User: The target is the AraC/XylS-type helix-turn-helix domain of the Escherichia coli melibiose operon regulatory protein: SQMLGFIAENYDQALTINDVAEHVKLNANYAMGIFQRVMQLTMKQYITAMRINHVRALLSDTDKSILDIALTAGFRSSSRFYSTFGKYVGMSPQQYRKL

The starting design is a 78-residue minibinder: SEEERKRVRKEVRKMLMEAIIRFLIVVANGGDDEELIREHREAIKEAEEYLDENESKLHPDFAEFVRSSLEKMKKALS

Computed backbone of the complex, before any changes:
């Protein structure tokens, strides 16, 4: 029930690290450590990677505005979105869309 | 169609998140609960089958990100 509610509320949006920790209960720190070793990313970095890959798909697959795409992927600040996208992808969202 | 691709992306994200949550539950419970491990493996298998069936409806980089994530979790519990 917790897992179903979590999925129902969050599968359209990138998750926050607090959302995941809330559903793993008391052993969250241990589980996150194992996650980091296995995935080679912290949970926070993984969620950011998920958001950026969702944005890349939308940039390629739709004609939506870049701001609408960022909001759809769970970014609340446009300046943070542009800096994060540039860091992860190595080019601007506008340049990526042209490819 | 765009609506079908959107539905497929949404379903894949849901399946990936379920697999991640089940993985974390297995690990948080000590990693030796056979029923929890089986449920996690079934979630991975369902996600892999869905990806295979819908490959043409997904951006290749997105599909690869998901497959890589599933594979890492699968190997960690094998």
């Amino acid at each position: 029930s917790q897992m179903l509610g979590f999925i129902a509320e969050n599968y359209d949006q990138a998750l926050t690290i607090n959302d995941v920790a809330e559903h793993v209960k008391l052993n969250a720190n241990y589980a996150m450590g194992i996650f980091q070793r296995v995935m080679q990313l912290t949970m926070k970095q993984y969620i950011t990677a998920m958001r950026i890959n969702h944005v890349r798909a939308l940039l390629s697959d739709t004609d939506k505005s870049i701001l609408d795409i960022a909001l759809t992927a769970g970014f609340r600040s446009s300046s943070r979105f542009y800096s994060t996208f540039g860091k992860y992808v190595g080019m601007s969202p506008q340049q990526y869309r042209k490819l | 169609s765009e609506e079908e691709r959107k539905r497929v992306r949404k379903e894949v994200r849901k399946m990936l998140m379920e697999a991640i949550i089940r993985f974390l539950i297995v690990v948080a419970n000590g990693g030796d609960d056979e029923e929890l491990i089986r449920e996690h493996r079934e979630a991975i298998k369902e996600a892999e089958e869905y990806l295979d069936e819908n490959e043409s409806k997904l951006h290749p980089d997105f599909a690869e990100f998901v497959r890589s994530s599933l594979e890492k979790m699968k190997k960690a519990l094998s």

Where do they meet?

Reply: Binder helices 1 and 3 cover a largely hydrophobic surface that includes target A31, F35, V38, Y46 and M50, with salt bridges to target D12, R56 and D61. All structures and outcomes here are computed, not measured.

User: If we introduce R9->Y and L24->V, should we expect the binder to improve?

Reply: No, expect no meaningful change. Binder Y9 trades a salt bridge with target D61 for packing against target H54 and A57. The smaller binder V24 touches target M32 instead of V24, A31 and F35. The starting design remains the current lead.

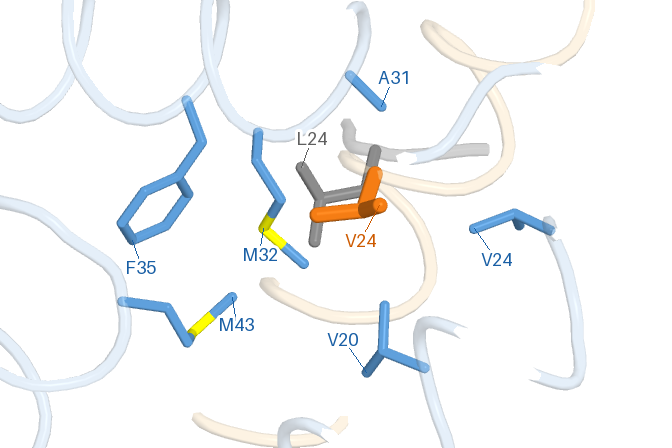
L24->V near target A31, M32 and F35, with the old side chain gray, the new one orange and target residues blue. Here and below, any dashes link polar atoms that lie close in one sampled model; the text counts only contacts that most of the models share.

User: Would K72->G count as affinity-maturing?

Reply: No, it sharply erodes predicted affinity. Binder K72 rests against target M39, and with glycine no reliable binding mode emerges. Losing that contact or loosening helix 3 could be responsible.

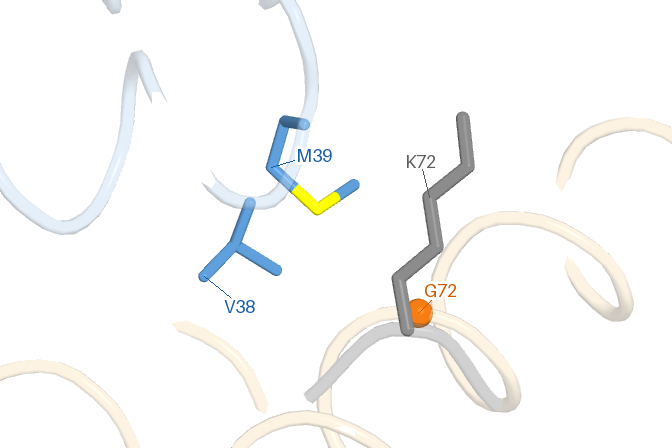
K72->G beside target V38 and M39.

User: What happens to affinity with R13->L, I25->N and L77->I?

Reply: Predicted affinity rises, making this the current lead. Binder L13 keeps arginine's packing against target H54 but gives up polar links to target Y11, D12 and H54. Binder N25 hydrogen-bonds to the backbone of target H23 and K25, where isoleucine had no lasting contact. Neither residue at binder position 77 engages steadily. The new bonds plausibly help, but this round isolates no mutation.

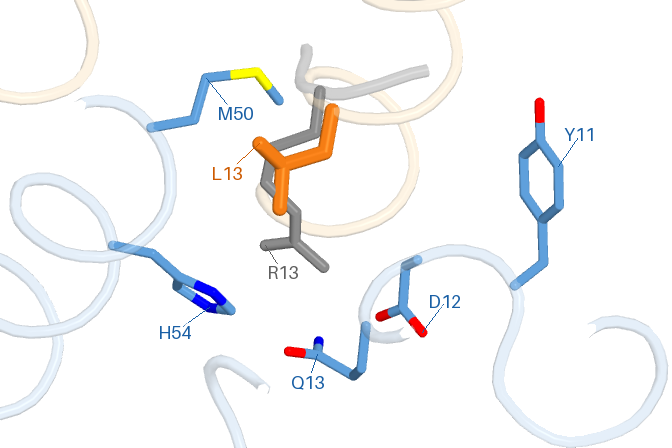
R13->L near target Y11, D12 and H54.

User: How would you categorise R9->K with F65->N?

Reply: Strongly affinity-reducing in the prediction, with no convincing complex. Binder R9 pairs with target D61, while binder F65 lies against target Y46, A49, M50 and N53. A small amide probably cannot replace that ring, though the lysine may contribute.

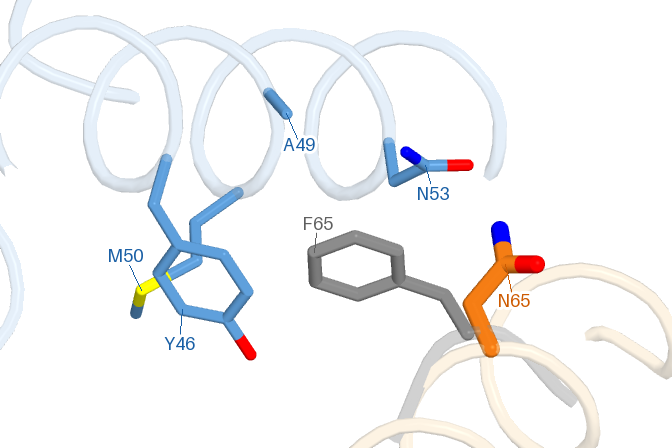
F65->N overlaid on the earlier pose, near target Y46, A49, M50 and N53.

User: Should we expect improvement from K10->H, L24->K and D61->W?

Reply: No, expect a steep decline, with no dependable placement. In the current lead, K10 only grazes target D12, L24 nestles among target V24, A31 and F35, and D61 pairs with target R56. Putting a charge into that hydrophobic patch is one likely cost.

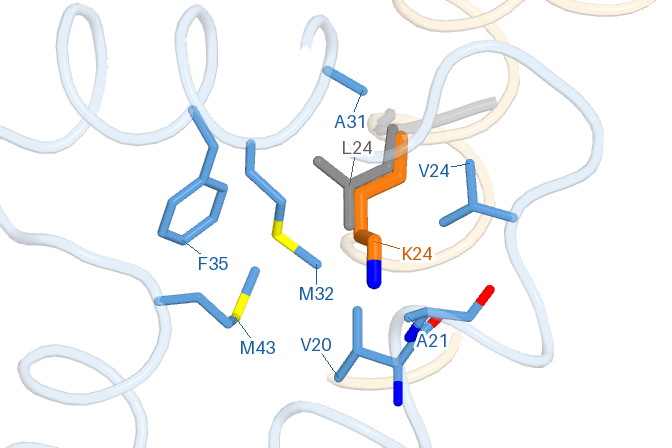
L24->K overlaid on the earlier pose, among target V24, A31 and F35.

User: Would A28->G mature affinity?

Reply: Yes, it is predicted to, and it joins the current lead. Glycine keeps the backbone hydrogen bond to target N27 while shedding alanine's packing there. Binder K6, L24 and M73 gain contacts with target E9, M32 and M39, respectively. Removing the methyl may let the binder settle more snugly.

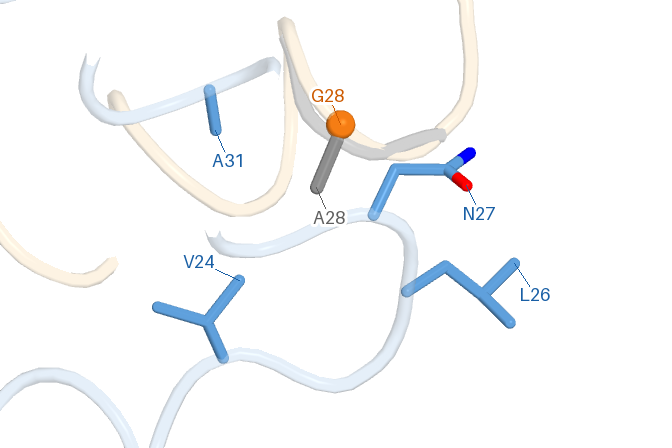
A28->G beside target L26, N27 and A31.

User: What do F62->S and S69->F do to affinity?

Reply: Modelled affinity falls steeply, and the binder's position becomes uncertain. Binder F62 contacts target H54 and A57, while binder S69 touches and hydrogen-bonds to target Y46. The pair plausibly strips packing from one spot and crowds the other.

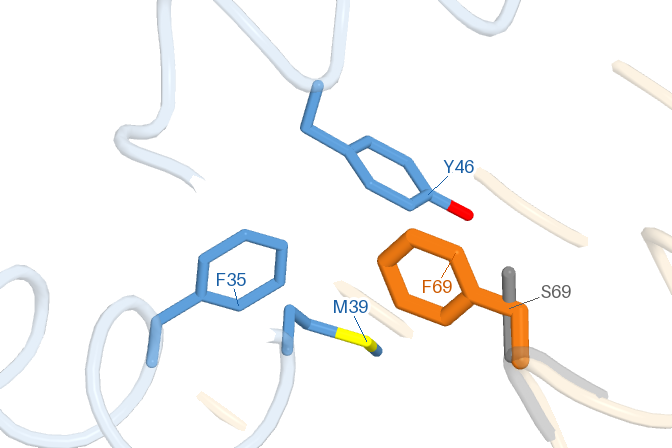
S69->F overlaid on the earlier pose, near target F35, M39 and Y46.

User: How would you classify V27->L with H59->F?

Reply: As strongly affinity-reducing, by prediction. Binder L27 keeps target I34 but loses A31. Binder F59 retains target A57 and adds R56, but forfeits histidine's hydrogen bond to target S60. Other packing against target F35 and M32 disappears, suggesting that the added bulk shifts the fit.

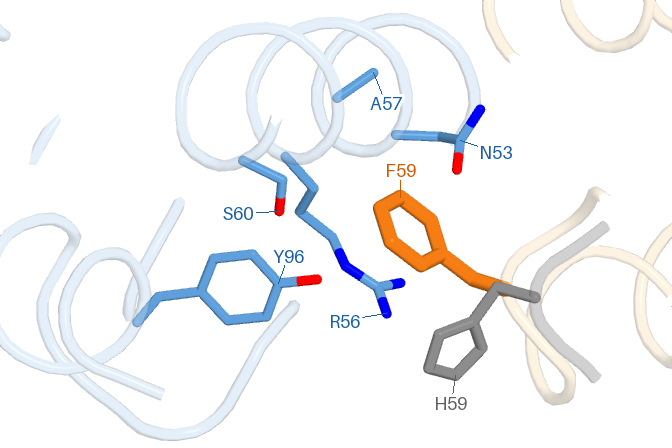
H59->F near target R56, A57 and S60, with the old binder overlaid on the new pose.

User: Should R9->Y with S69->N improve the binder?

Reply: No, expect a large decline. Binder Y9 swaps the salt bridge to target D61 for a hydrogen bond and touches target H54 and A57. Binder N69 keeps serine's interactions with target Y46 and reaches M39. These contacts don't explain the drop, although R9->Y's earlier appearance in a neutral pair casts suspicion on S69->N.

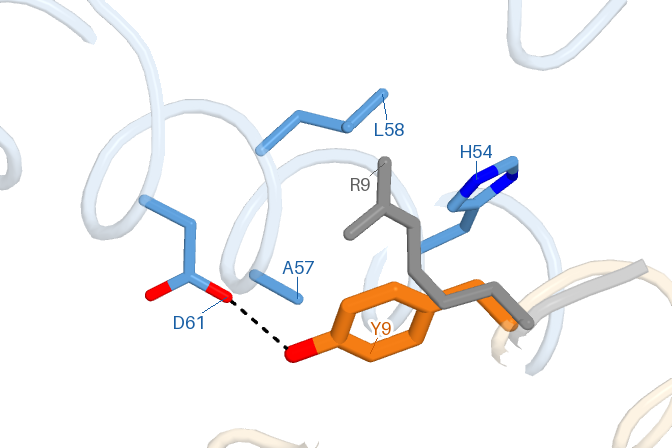
R9->Y near target H54, A57 and D61.

User: Would H59->A with F62->L be considered affinity-maturing?

Reply: Yes, computed affinity improves, and both enter the current lead. Binder A59 still touches target A57 without bonding to S60. Binder L62 contacts target N53 and A57 rather than H54 and A57, and binder R9 gains target L58. Smaller side chains may fit better here, though neither is tested alone.

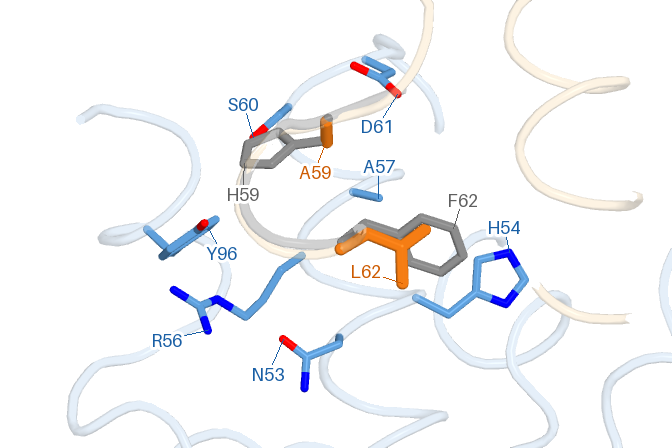
H59->A and F62->L near target N53, H54, A57 and S60.

User: What happens to affinity when L13->M and N25->Q are introduced?

Reply: It is predicted to fall. Binder M13 contacts target Y11 and M50 instead of H54. Binder Q25 loses the backbone bonds to target H23 and K25, plus packing against V24. Glutamine's extra carbon may misplace the amide, but methionine could share the blame.

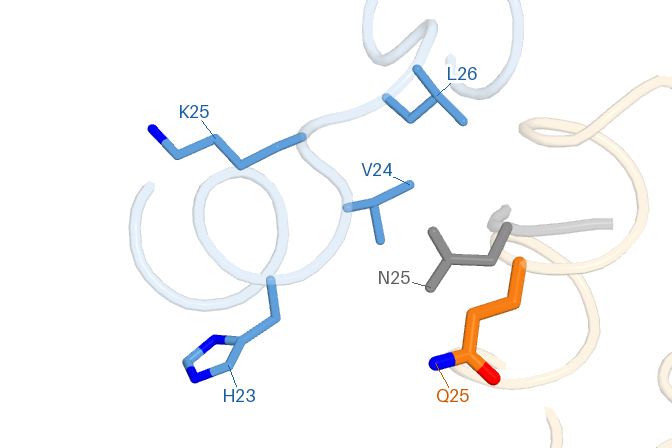
N25->Q beside target H23, V24 and K25.

User: Which category fits D61->W alone?

Reply: Affinity-reducing, as modelled. Binder D61 forms a salt bridge with target R56 and a hydrogen bond with target Y96. Tryptophan lies against target N53, R56 and A57, which apparently fails to repay those polar losses.

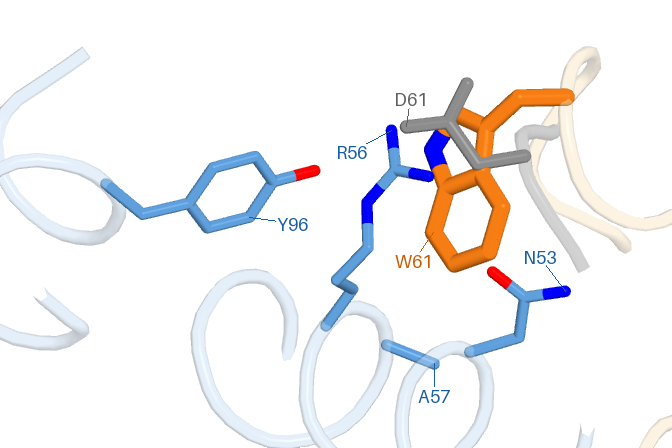
D61->W near target R56, A57 and Y96.

User: If we introduce L16->I and S69->M, should the binder improve?

Reply: No, expect a severe decline, with no well-defined complex. Binder L16 rests on target M50, and binder S69 bonds to target Y46. Isoleucine branches nearer the backbone, while methionine adds length and lacks a hydroxyl, so either could spoil the fit.

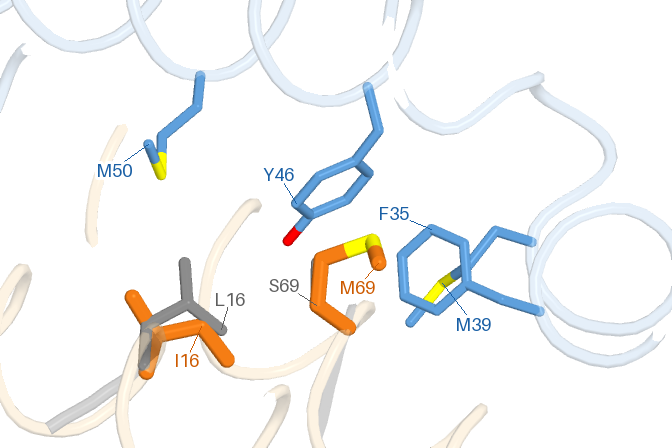
S69->M and L16->I overlaid on the earlier pose, near target Y46 and M50.

User: Is S69->R an affinity-maturing mutation?

Reply: No, it greatly erodes predicted affinity and leaves no trustworthy binding mode. This isolates binder position 69, suggesting that the space beside target Y46 suits a small hydroxyl far better than a long, charged chain.

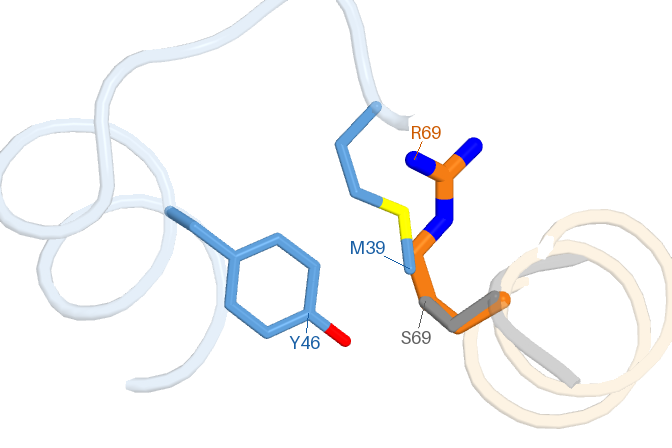
S69->R overlaid on the earlier pose, beside target M39 and Y46.

User: How does affinity respond to F65->S with S69->M?

Reply: Expected affinity drops sharply, and no clear docking emerges. Binder F65 and S69 both contact target Y46, so removing the ring and the hydrogen bond together probably undermines that patch.

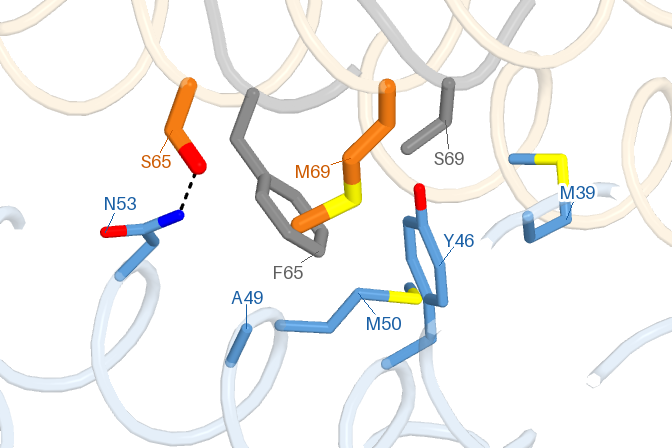
F65->S and S69->M near target Y46, A49 and M50.

User: How would you categorise N25->L with A76->L?

Reply: Predicted to be strongly affinity-reducing. Binder L25 touches target M3 and V24, but its side chain cannot hydrogen-bond to the target backbone. Binder L76 meets target V38, as alanine does. Lost bonds, extra bulk or both may be responsible.

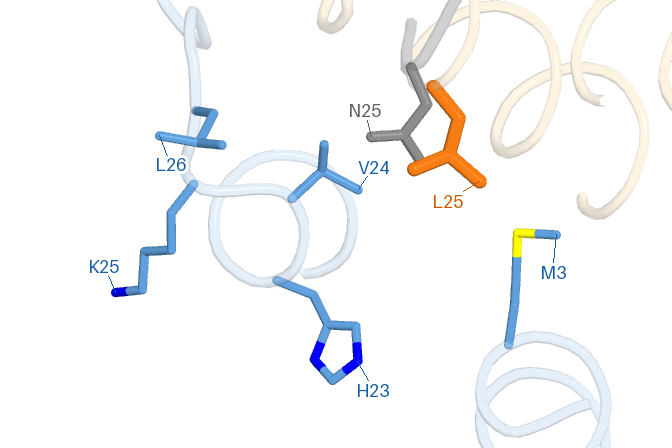
N25->L near target M3, H23, V24 and K25.

User: Should we expect improvement from N25->I with L62->F?

Reply: No, expect a large decline. Both restore starting residues. Binder I25 keeps target V24 but loses the backbone bonds, while binder F62 adds target H54 to N53 and A57. Binder L24 also loses target V24 and M43. The result suggests that at least one of binder N25 and L62 matters.

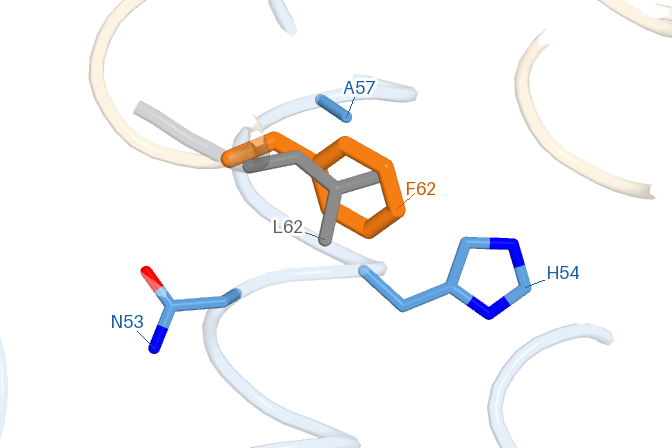
L62->F beside target N53, H54 and A57.

User: Would E2->N, L24->I and F65->L mature affinity?

Reply: No, computed affinity erodes badly, with no credible placement. Binder E2 only brushes target T62, whereas binder L24 and F65 pack broadly around target F35 and Y46, respectively. Reshaping those hydrophobic side chains is the likelier cause.

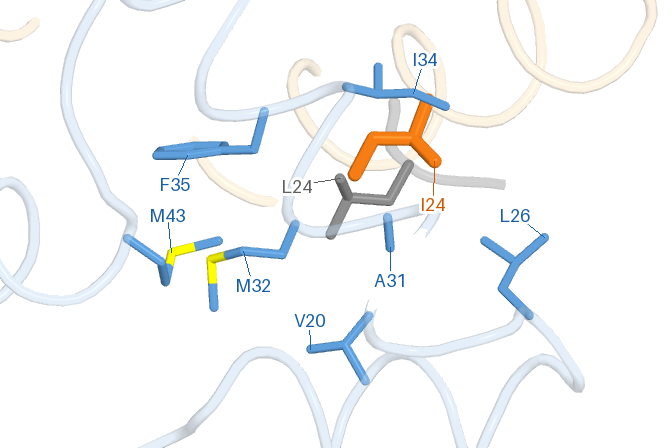
L24->I overlaid on the earlier pose, among target A31, M32, F35 and M43.

User: Which design comes out best overall?

Reply: The one carrying R13->L, I25->N, A28->G, H59->A, F62->L and L77->I, predicted to be far better than the start: SEEERKRVRKEVLKMLMEAIIRFLNVVGNGGDDEELIREHREAIKEAEEYLDENESKLAPDLAEFVRSSLEKMKKAIS

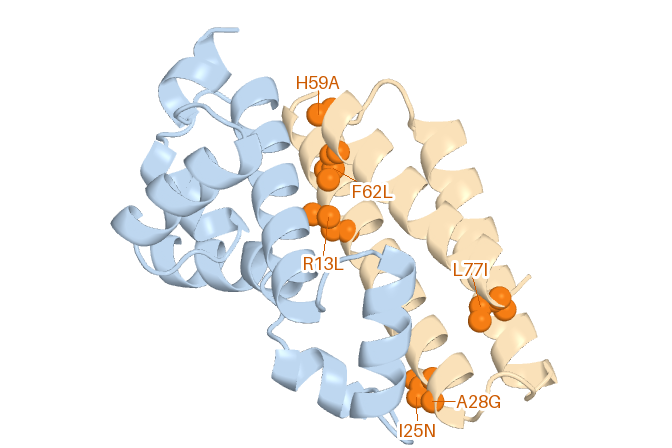
The final complex, with the target pale blue, the binder pale orange and mutated side chains as orange spheres.

User: What does this target want from a binder?

Reply: The predictions favor a hydrophobic face, with binder L24 against target A31 and F35, aromatic binder F65 against target Y46 and M50, and small binder S69 bonding to target Y46. Around it, they favor binder N25's short amide for the target backbone, binder D61's acid for target R56, and binder K72's long chain over target M39. Compact residues suit binder position 28 and, as a pair, 59 and 62.

They argue against enlarging binder S69, putting glycine at 72 or putting tryptophan at 61. Replacing binder F65 or N25, or placing a charge at 24, also looks unfavorable, though that evidence comes only from combined mutations.